# Nanobody substitutions against a transcription-repair coupling factor

The target is the transcription-repair coupling factor from Bacteroidota.

Target sequence: MLKTKRRDFIALAGAVIGSAVLVNPLDALAMINPGEKKYVHQVYFWLKSPGNEADKTKLTEGLRTLASIKLIQQIHIGLPAKTERPVIDRSYALSLLLIFNNQKDQEAYQTHPTHLEFVKKYSALWERVQIYDSEDV

Starting nanobody, numbered sequentially: QVKLQESGGGLVQPGESLTLSCAVSVRLNDRIILGWYRQAPGKQREMVASIIGVSTTEYLDSVKGRFTVSRDNTKNTVKLQMNSLKPEDTAIYYCNAFDVDGYLGSEYWGQGTQVTVSS

Predicted structure:
């Protein structure tokens, strides 16, 4: 009984493995449009006054203004999640995730007037910023 | 440290023109906001003109159509063309730069240049 089920599972796994060769949605997009890799811009903010809820609210309002930039495909503004593991850094106050269609749009974002004004208006609130930029594999 | 050096101020008659220039000690790029501010005696410093990014400009309402701000990244300069000057334009004019990527300080000010429009 168990032998037959294992052999049937192996045969099904072979068919599933053939289907599992399909790329994920981001890889499929890259194969369809070979010159276009998604770019992810991740920013973590440490406030000068970490316990100041008004400053956190103010920075959150500033981050929301970035959503008007049409170059941005997806935006997420977050707090440290309540997950605890030695490898999880929960020391930041706010996070920002932006997804762009390509490198050119990410570069245009960097010089976009709304982004520059955001930095000018709100940068006095943070003591540290950490940025991670990544592209599709 | 970034240094800003204004020039081109002076005494003029109403209706005349002046060009202010500001030399910036670091290479300009499109992530620097450049601008001109002014302060008249007994008044608060106010923004006169700003260039945000490549070509986005903002102006104080009372100078729109008379003043034009421009930048030359190859010469590391920002200029303010001031036409049709009025006595109310009399002030100390300051060059300002905000560097989005600056580590030790994001905002820089020049020493100022006096513009006097006789009444």
């Amino acid at each position: 009984m168990l032998k037959t089920k294992r052999r049937d599972f192996i045969a099904l796994a072979g068919a599933v493995i053939g289907s599992a060769v399909l790329v994920n949605p981001l890889d499929a997009l890259a194969m369809i449009n070979p010159g276009e890799k998604k770019y992810v811009h991740q920013v973590y903010f440490w406030l000068k006054s970490p316990g100041n809820e008004a400053d956190k609210t103010k920075l959150t309002e500033g981050l929301r203004t970035l959503a008007s930039i049409k170059l941005i495909q997806q935006i997420h503004i977050g707090l440290p999640a309540k997950t605890e593991r030695p490898v999880i850094d929960r020391s930041y106050a706010l996070s920002l995730l932006l997804i762009f269609n390509n490198q050119k749009d990410q570069e245009a974002y960097q010089t976009h007037p709304t982004h520059l004004e955001f930095v000018k208006k709100y940068s006095a609130l943070w003591e540290r910023v950490q940025i991670y930029d990544s592209e599709d594999v | 440290q970034v240094k800003l050096q204004e020039s081109g101020g002076g005494l003029v008659q109403p209706g005349e023109s002046l060009t202010l220039s500001c030399a910036v000690s670091v290479r300009l790029n499109d992530r620097i906001i450049l601008g001109w501010y002014r302060q008249a005696p007994g008044k608060q410093r106010e923004m006169v003109a700003s260039i945000i990014g490549v070509s986005t400009t903002e102006y104080l309402d009372s100078v729109k159509g008379r003043f034009t701000v421009s930048r030359d990244n190859t010469k590391n300069t920002v200029k303010l063309q001031m036409n049709s000057l009025k006595p109310e334009d009399t002030a100390i004019y300051y060059c300002n730069a905000f560097d989005v990527d600056g580590y030790l300080g994001s905002e820089y000010w020049g020493q100022g240049t006096q513009v006097t429009v006789s009444s």

All structures and binding outcomes here are computational predictions, not assay results.

## 1. I33W

The binder's I33, in CDR1, rests against target L116 and K120. With I33W, predicted binding drops sharply relative to the parent, here the starting design. No reliable binding pose emerges, so there are no new contacts to inspect. Tryptophan is probably too bulky for the space beside this target helix.

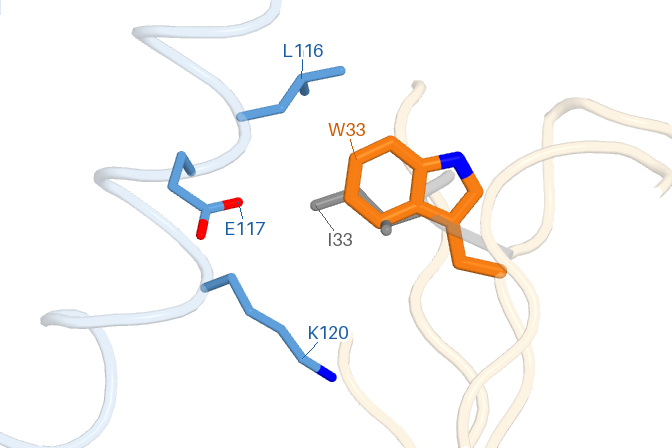
I33W near target L116, E117 and K120, with the old side chain gray, the new one orange and target residues blue. Only one of the repeated predictions is pictured each time, with dashes for its possible hydrogen bonds; the discussion ignores those that don't recur across predictions.

## 2. E58R + E107Y

The binder's E58 (CDR2) sits near the like-charged target E117, while its E107 (CDR3) grazes target K120. On this prediction, E58R + E107Y would make binding much weaker. The mutant cannot be placed with confidence. Arginine facing E117 looks attractive on paper, but removing both acids may make the surface less welcoming to K120.

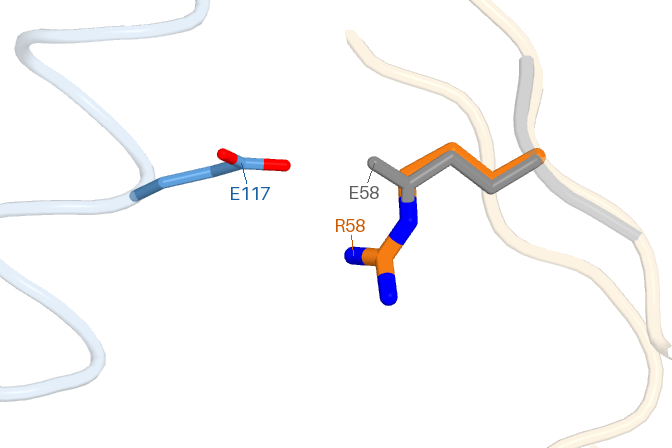
E58R overlaid on the parent's pose, beside target E117.

## 3. E107L

Here binder E107, with its marginal contact to target K120, changes alone. E107L is predicted to give a far worse binder, with no dependable pose. Charge attraction needs no tight packing, so the glutamate may help offset the lysine in a way that leucine cannot.

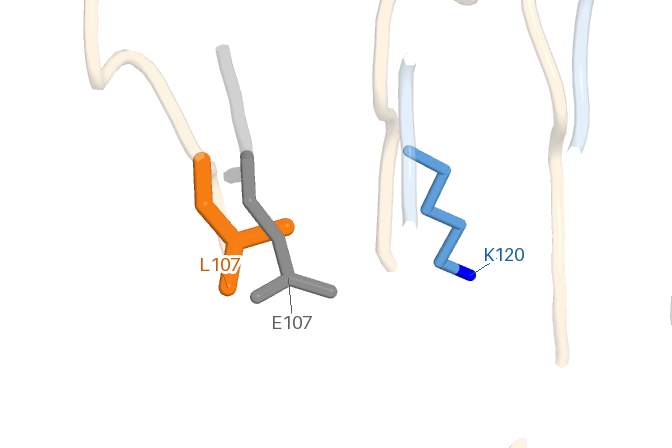
E107L overlaid on the parent's pose, beside target K120.

## 4. I52D + E107Y

In CDR2, binder I52 lies against target P113, L116 and E117, while binder E107 skims K120. Computed affinity for I52D + E107Y falls steeply, and the binding geometry is uncertain. Aspartate would put a negative charge against nonpolar side chains and near E117, though losing E107 could also explain the result.

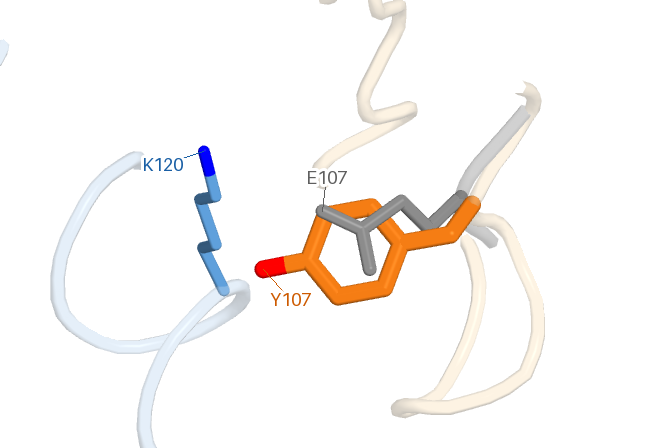
E107Y overlaid on the parent's pose, near target K120.

## 5. I33T + N96P

Binder I33 contacts target L116 and K120, and N96, at the base of CDR3, only brushes that lysine. I33T + N96P puts predicted binding far below the parent's. No convincing complex is found. Threonine offers less hydrophobic surface and proline may distort the loop's base, but their effects cannot be separated.

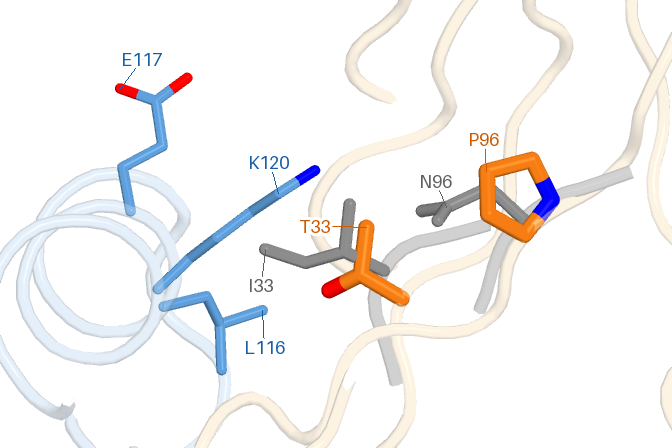
I33T + N96P overlaid on the parent's pose, with target L116, E117 and K120.

## 6. I52Y + G53Y

Binder I52 covers target P113, L116 and E117, and its CDR2 neighbor G53 just reaches L116. On this prediction, I52Y + G53Y would make binding much stronger, and the mutant becomes the parent.

Y52 keeps the same partners, while Y53 finds no lasting contact. In CDR3, the binder's G102 backbone gains a hydrogen bond to target H115, and its Y103 gains packing and a hydrogen bond with target H41. Binder R31 loses contact with target Q110. The benefit may come from CDR3 seating better, though neither tyrosine can be credited alone.

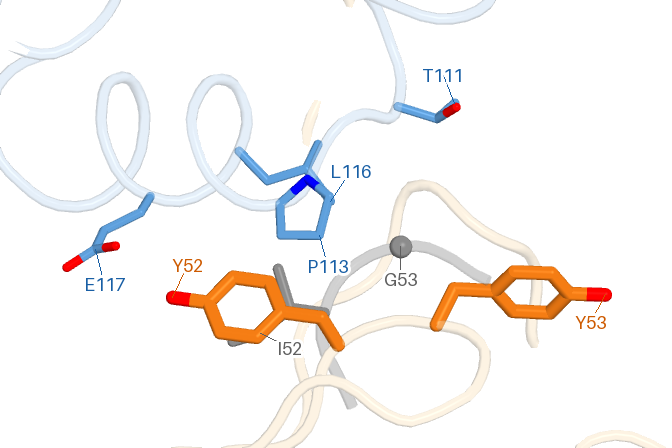
I52Y + G53Y with target T111, P113, L116 and E117.

## 7. Y103D + G105I

Binder Y103 nestles among target H41, V43, F45, Y109, H115, F118, W126, V129 and I131. It hydrogen-bonds to H41 and Y109 and has a backbone hydrogen bond with W126. Binder G105 lightly touches target V119.

Y103D + G105I is expected to be a much worse binder, and it has no trustworthy pose. The likely problem is replacing an aromatic ring with a short, charged group in a largely hydrophobic pocket. Isoleucine at 105 may also restrict the loop.

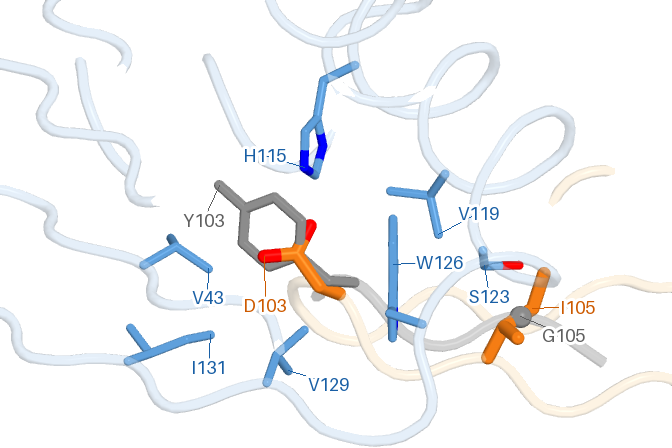
Y103D + G105I with target V43, H115, V119, S123, W126, V129 and I131.

## 8. F98D + Y103R

In CDR3, binder F98 leans on target V119 and K120, while binder Y103 occupies the pocket. Modelled affinity for F98D + Y103R is far lower, with the placement unresolved. Both substitutions trade aromatic packing for charges that are probably costly to bury.

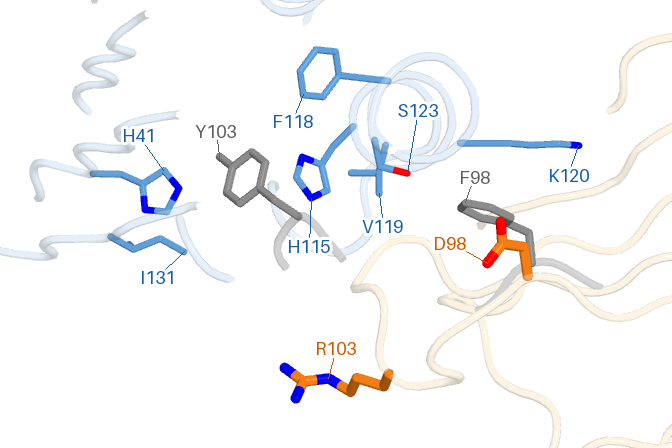
F98D + Y103R overlaid on the parent's pose, with target residues including H41, F118, V119 and K120.

## 9. R31H + Y103R

Binder R31, in CDR1, contacts target T111 and changes together with the pocket tyrosine. R31H + Y103R sends predicted binding sharply down from the parent's. No pose is well supported. Y103R is shared with the previous mutant and is the natural suspect, but R31H may contribute.

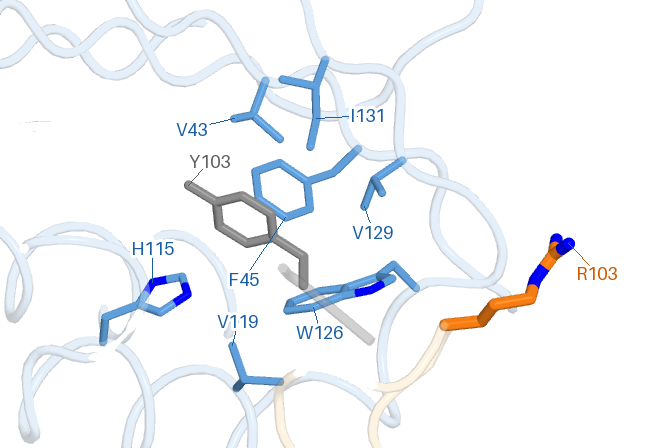
Y103R overlaid on the parent's pose, with target residues including V43, F45, W126 and I131.

## 10. S50P + Y103V

Binder S50, in CDR2, makes only glancing contact with target K120, and binder Y103 fills the pocket. On this prediction, S50P + Y103V would make binding far weaker. The complex is again poorly defined. Valine is hydrophobic but lacks tyrosine's reach and hydroxyl, so greasiness alone may be insufficient. Proline could separately disturb the CDR2 backbone.

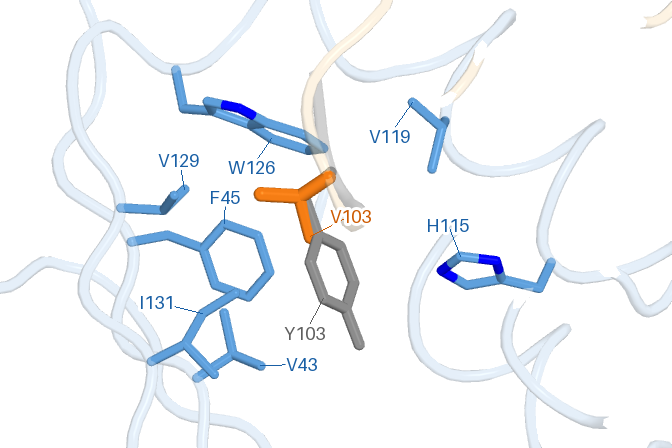
Y103V with target V43, F45, H115, V119, W126, V129 and I131.

## 11. V100T

Binder V100, in CDR3, sits against target L116 and V119. V100T is predicted to make a much poorer binder.

Threonine touches the same residues, but the binder loses the G102 backbone bond to target H115 and the packing of Y103 against target H41. Since valine and threonine are similar in shape, polarity is the likely cause: a hydroxyl on this nonpolar patch may shift the neighboring loop.

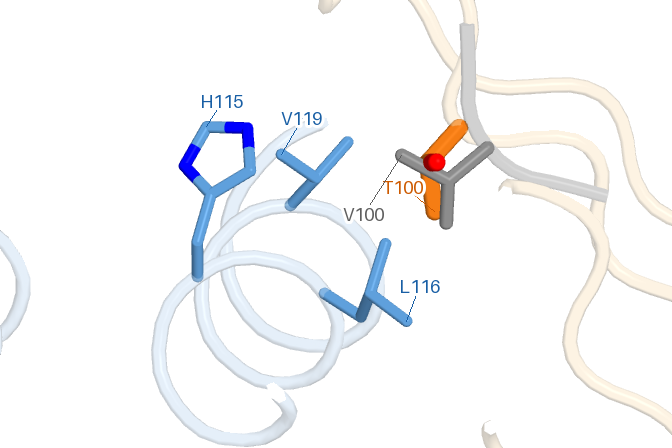
V100T with target H115, L116 and V119.

## 12. Y53G + D99V

Neither binder Y53 (CDR2) nor D99 (CDR3) touches the target consistently. Computed affinity for Y53G + D99V goes up, and both substitutions carry forward.

The restored G53 grazes target L116, and V99 has no stable partner, so the contacts do not explain the gain. The result does suggest that tyrosine at 53 is dispensable.

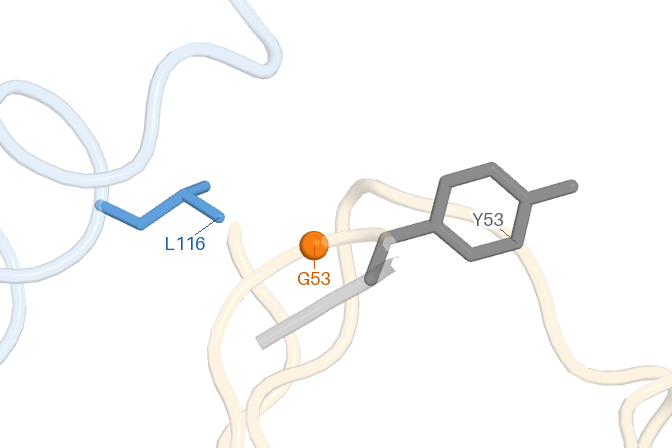
Y53G beside target L116.

## 13. G102D

Binder G102, in CDR3, hydrogen-bonds through its backbone to target H115. G102D raises predicted binding over the parent's and is kept.

Aspartate preserves that bond, adds a hydrogen bond to target Q110 and packs against target I131. This single substitution probably helps by securing the loop to a polar partner beside the pocket that holds binder Y103.

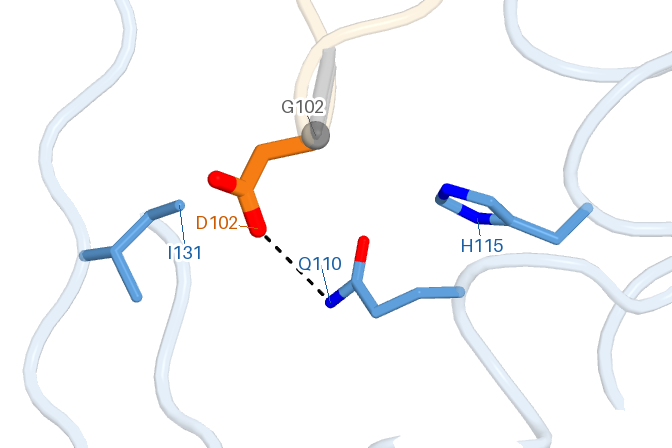
G102D with target Q110, H115 and I131.

## 14. D30R + Y52T

Binder D30 (CDR1) touches target T111, and binder Y52 spans P113, L116 and E117. On this prediction, D30R + Y52T would weaken binding greatly, so the parent stays.

R30 still meets T111, but T52 hardly reaches P113, which binder V54 now contacts. Binder R31 loses a contact with target Q110 that the parent has regained. Threonine seems too small or polar to cover this patch, although the charge reversal at 30 may also matter.

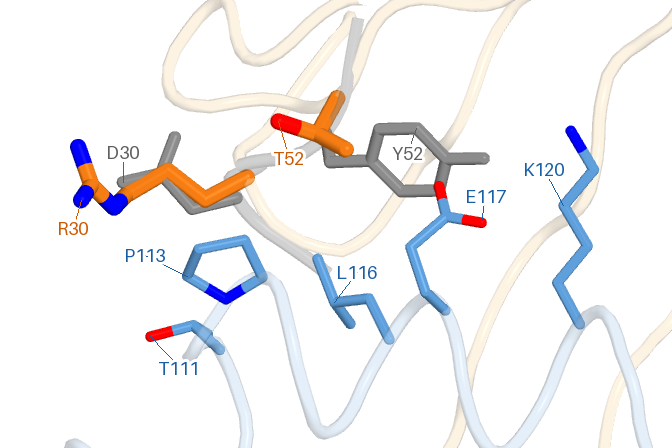
D30R + Y52T with target T111, P113, L116, E117 and K120.

## 15. Y52I + V54K

Binder Y52 lies over target P113, L116 and E117, while its CDR2 neighbor V54 has no persistent contact. Y52I + V54K is expected to be a better binder and becomes the parent.

Isoleucine keeps the same partners, showing that this packing needs no aromatic ring. K54 makes no steady contact. Longer-range attraction to target E117 is conceivable, but the contacts leave the gain unexplained.

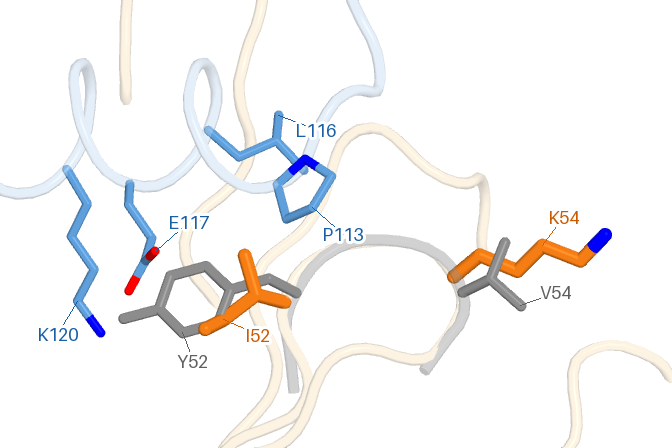
Y52I + V54K with target P113, L116, E117 and K120.

## What the predictions favor

The best design overall is V54K + D99V + G102D, with positions 52 and 53 back at their original residues. It has a confidently modelled interface and is predicted to bind far better than the starting nanobody.

Final sequence: QVKLQESGGGLVQPGESLTLSCAVSVRLNDRIILGWYRQAPGKQREMVASIIGKSTTEYLDSVKGRFTVSRDNTKNTVKLQMNSLKPEDTAIYYCNAFVVDDYLGSEYWGQGTQVTVSS

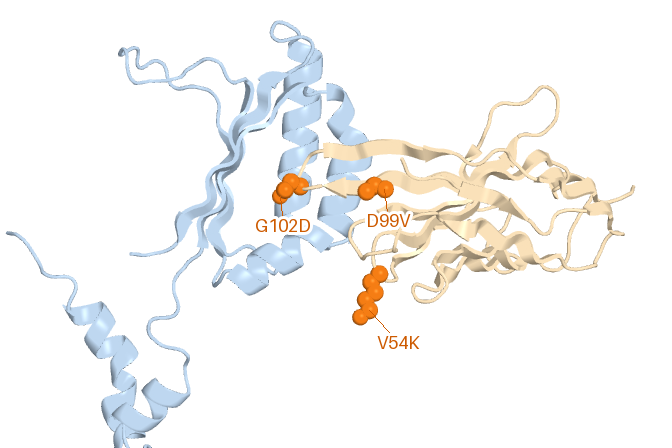
The final complex, with the target pale blue, the binder pale orange and side chains that differ from the start as orange spheres.

The predictions favor a tyrosine at binder position 103, filling the target's aromatic-rich pocket and hydrogen-bonding to H41 and Y109. Beside it, they favor aspartate at 102, which reaches target Q110 while keeping the backbone bond to H115.

Along the target's helical face from P113 to K120, they favor hydrophobic binder residues: I33, F98, V100, and isoleucine or tyrosine at 52. Around these, binder D30 and R31 contact target T111, framework Y37 hydrogen-bonds to target K120, and an acid at binder position 107 appears useful despite little direct contact. Binder K54 and V99 each arrive in a favorable pair, so their individual value is unknown.

The predictions argue against tryptophan at 33, even a small polar group at 100, and removing the acid at 107. On the less direct evidence of paired substitutions, they also disfavor replacing Y103, putting charge at 98, using short polar residues at 33 or 52, and introducing proline at 50 or 96.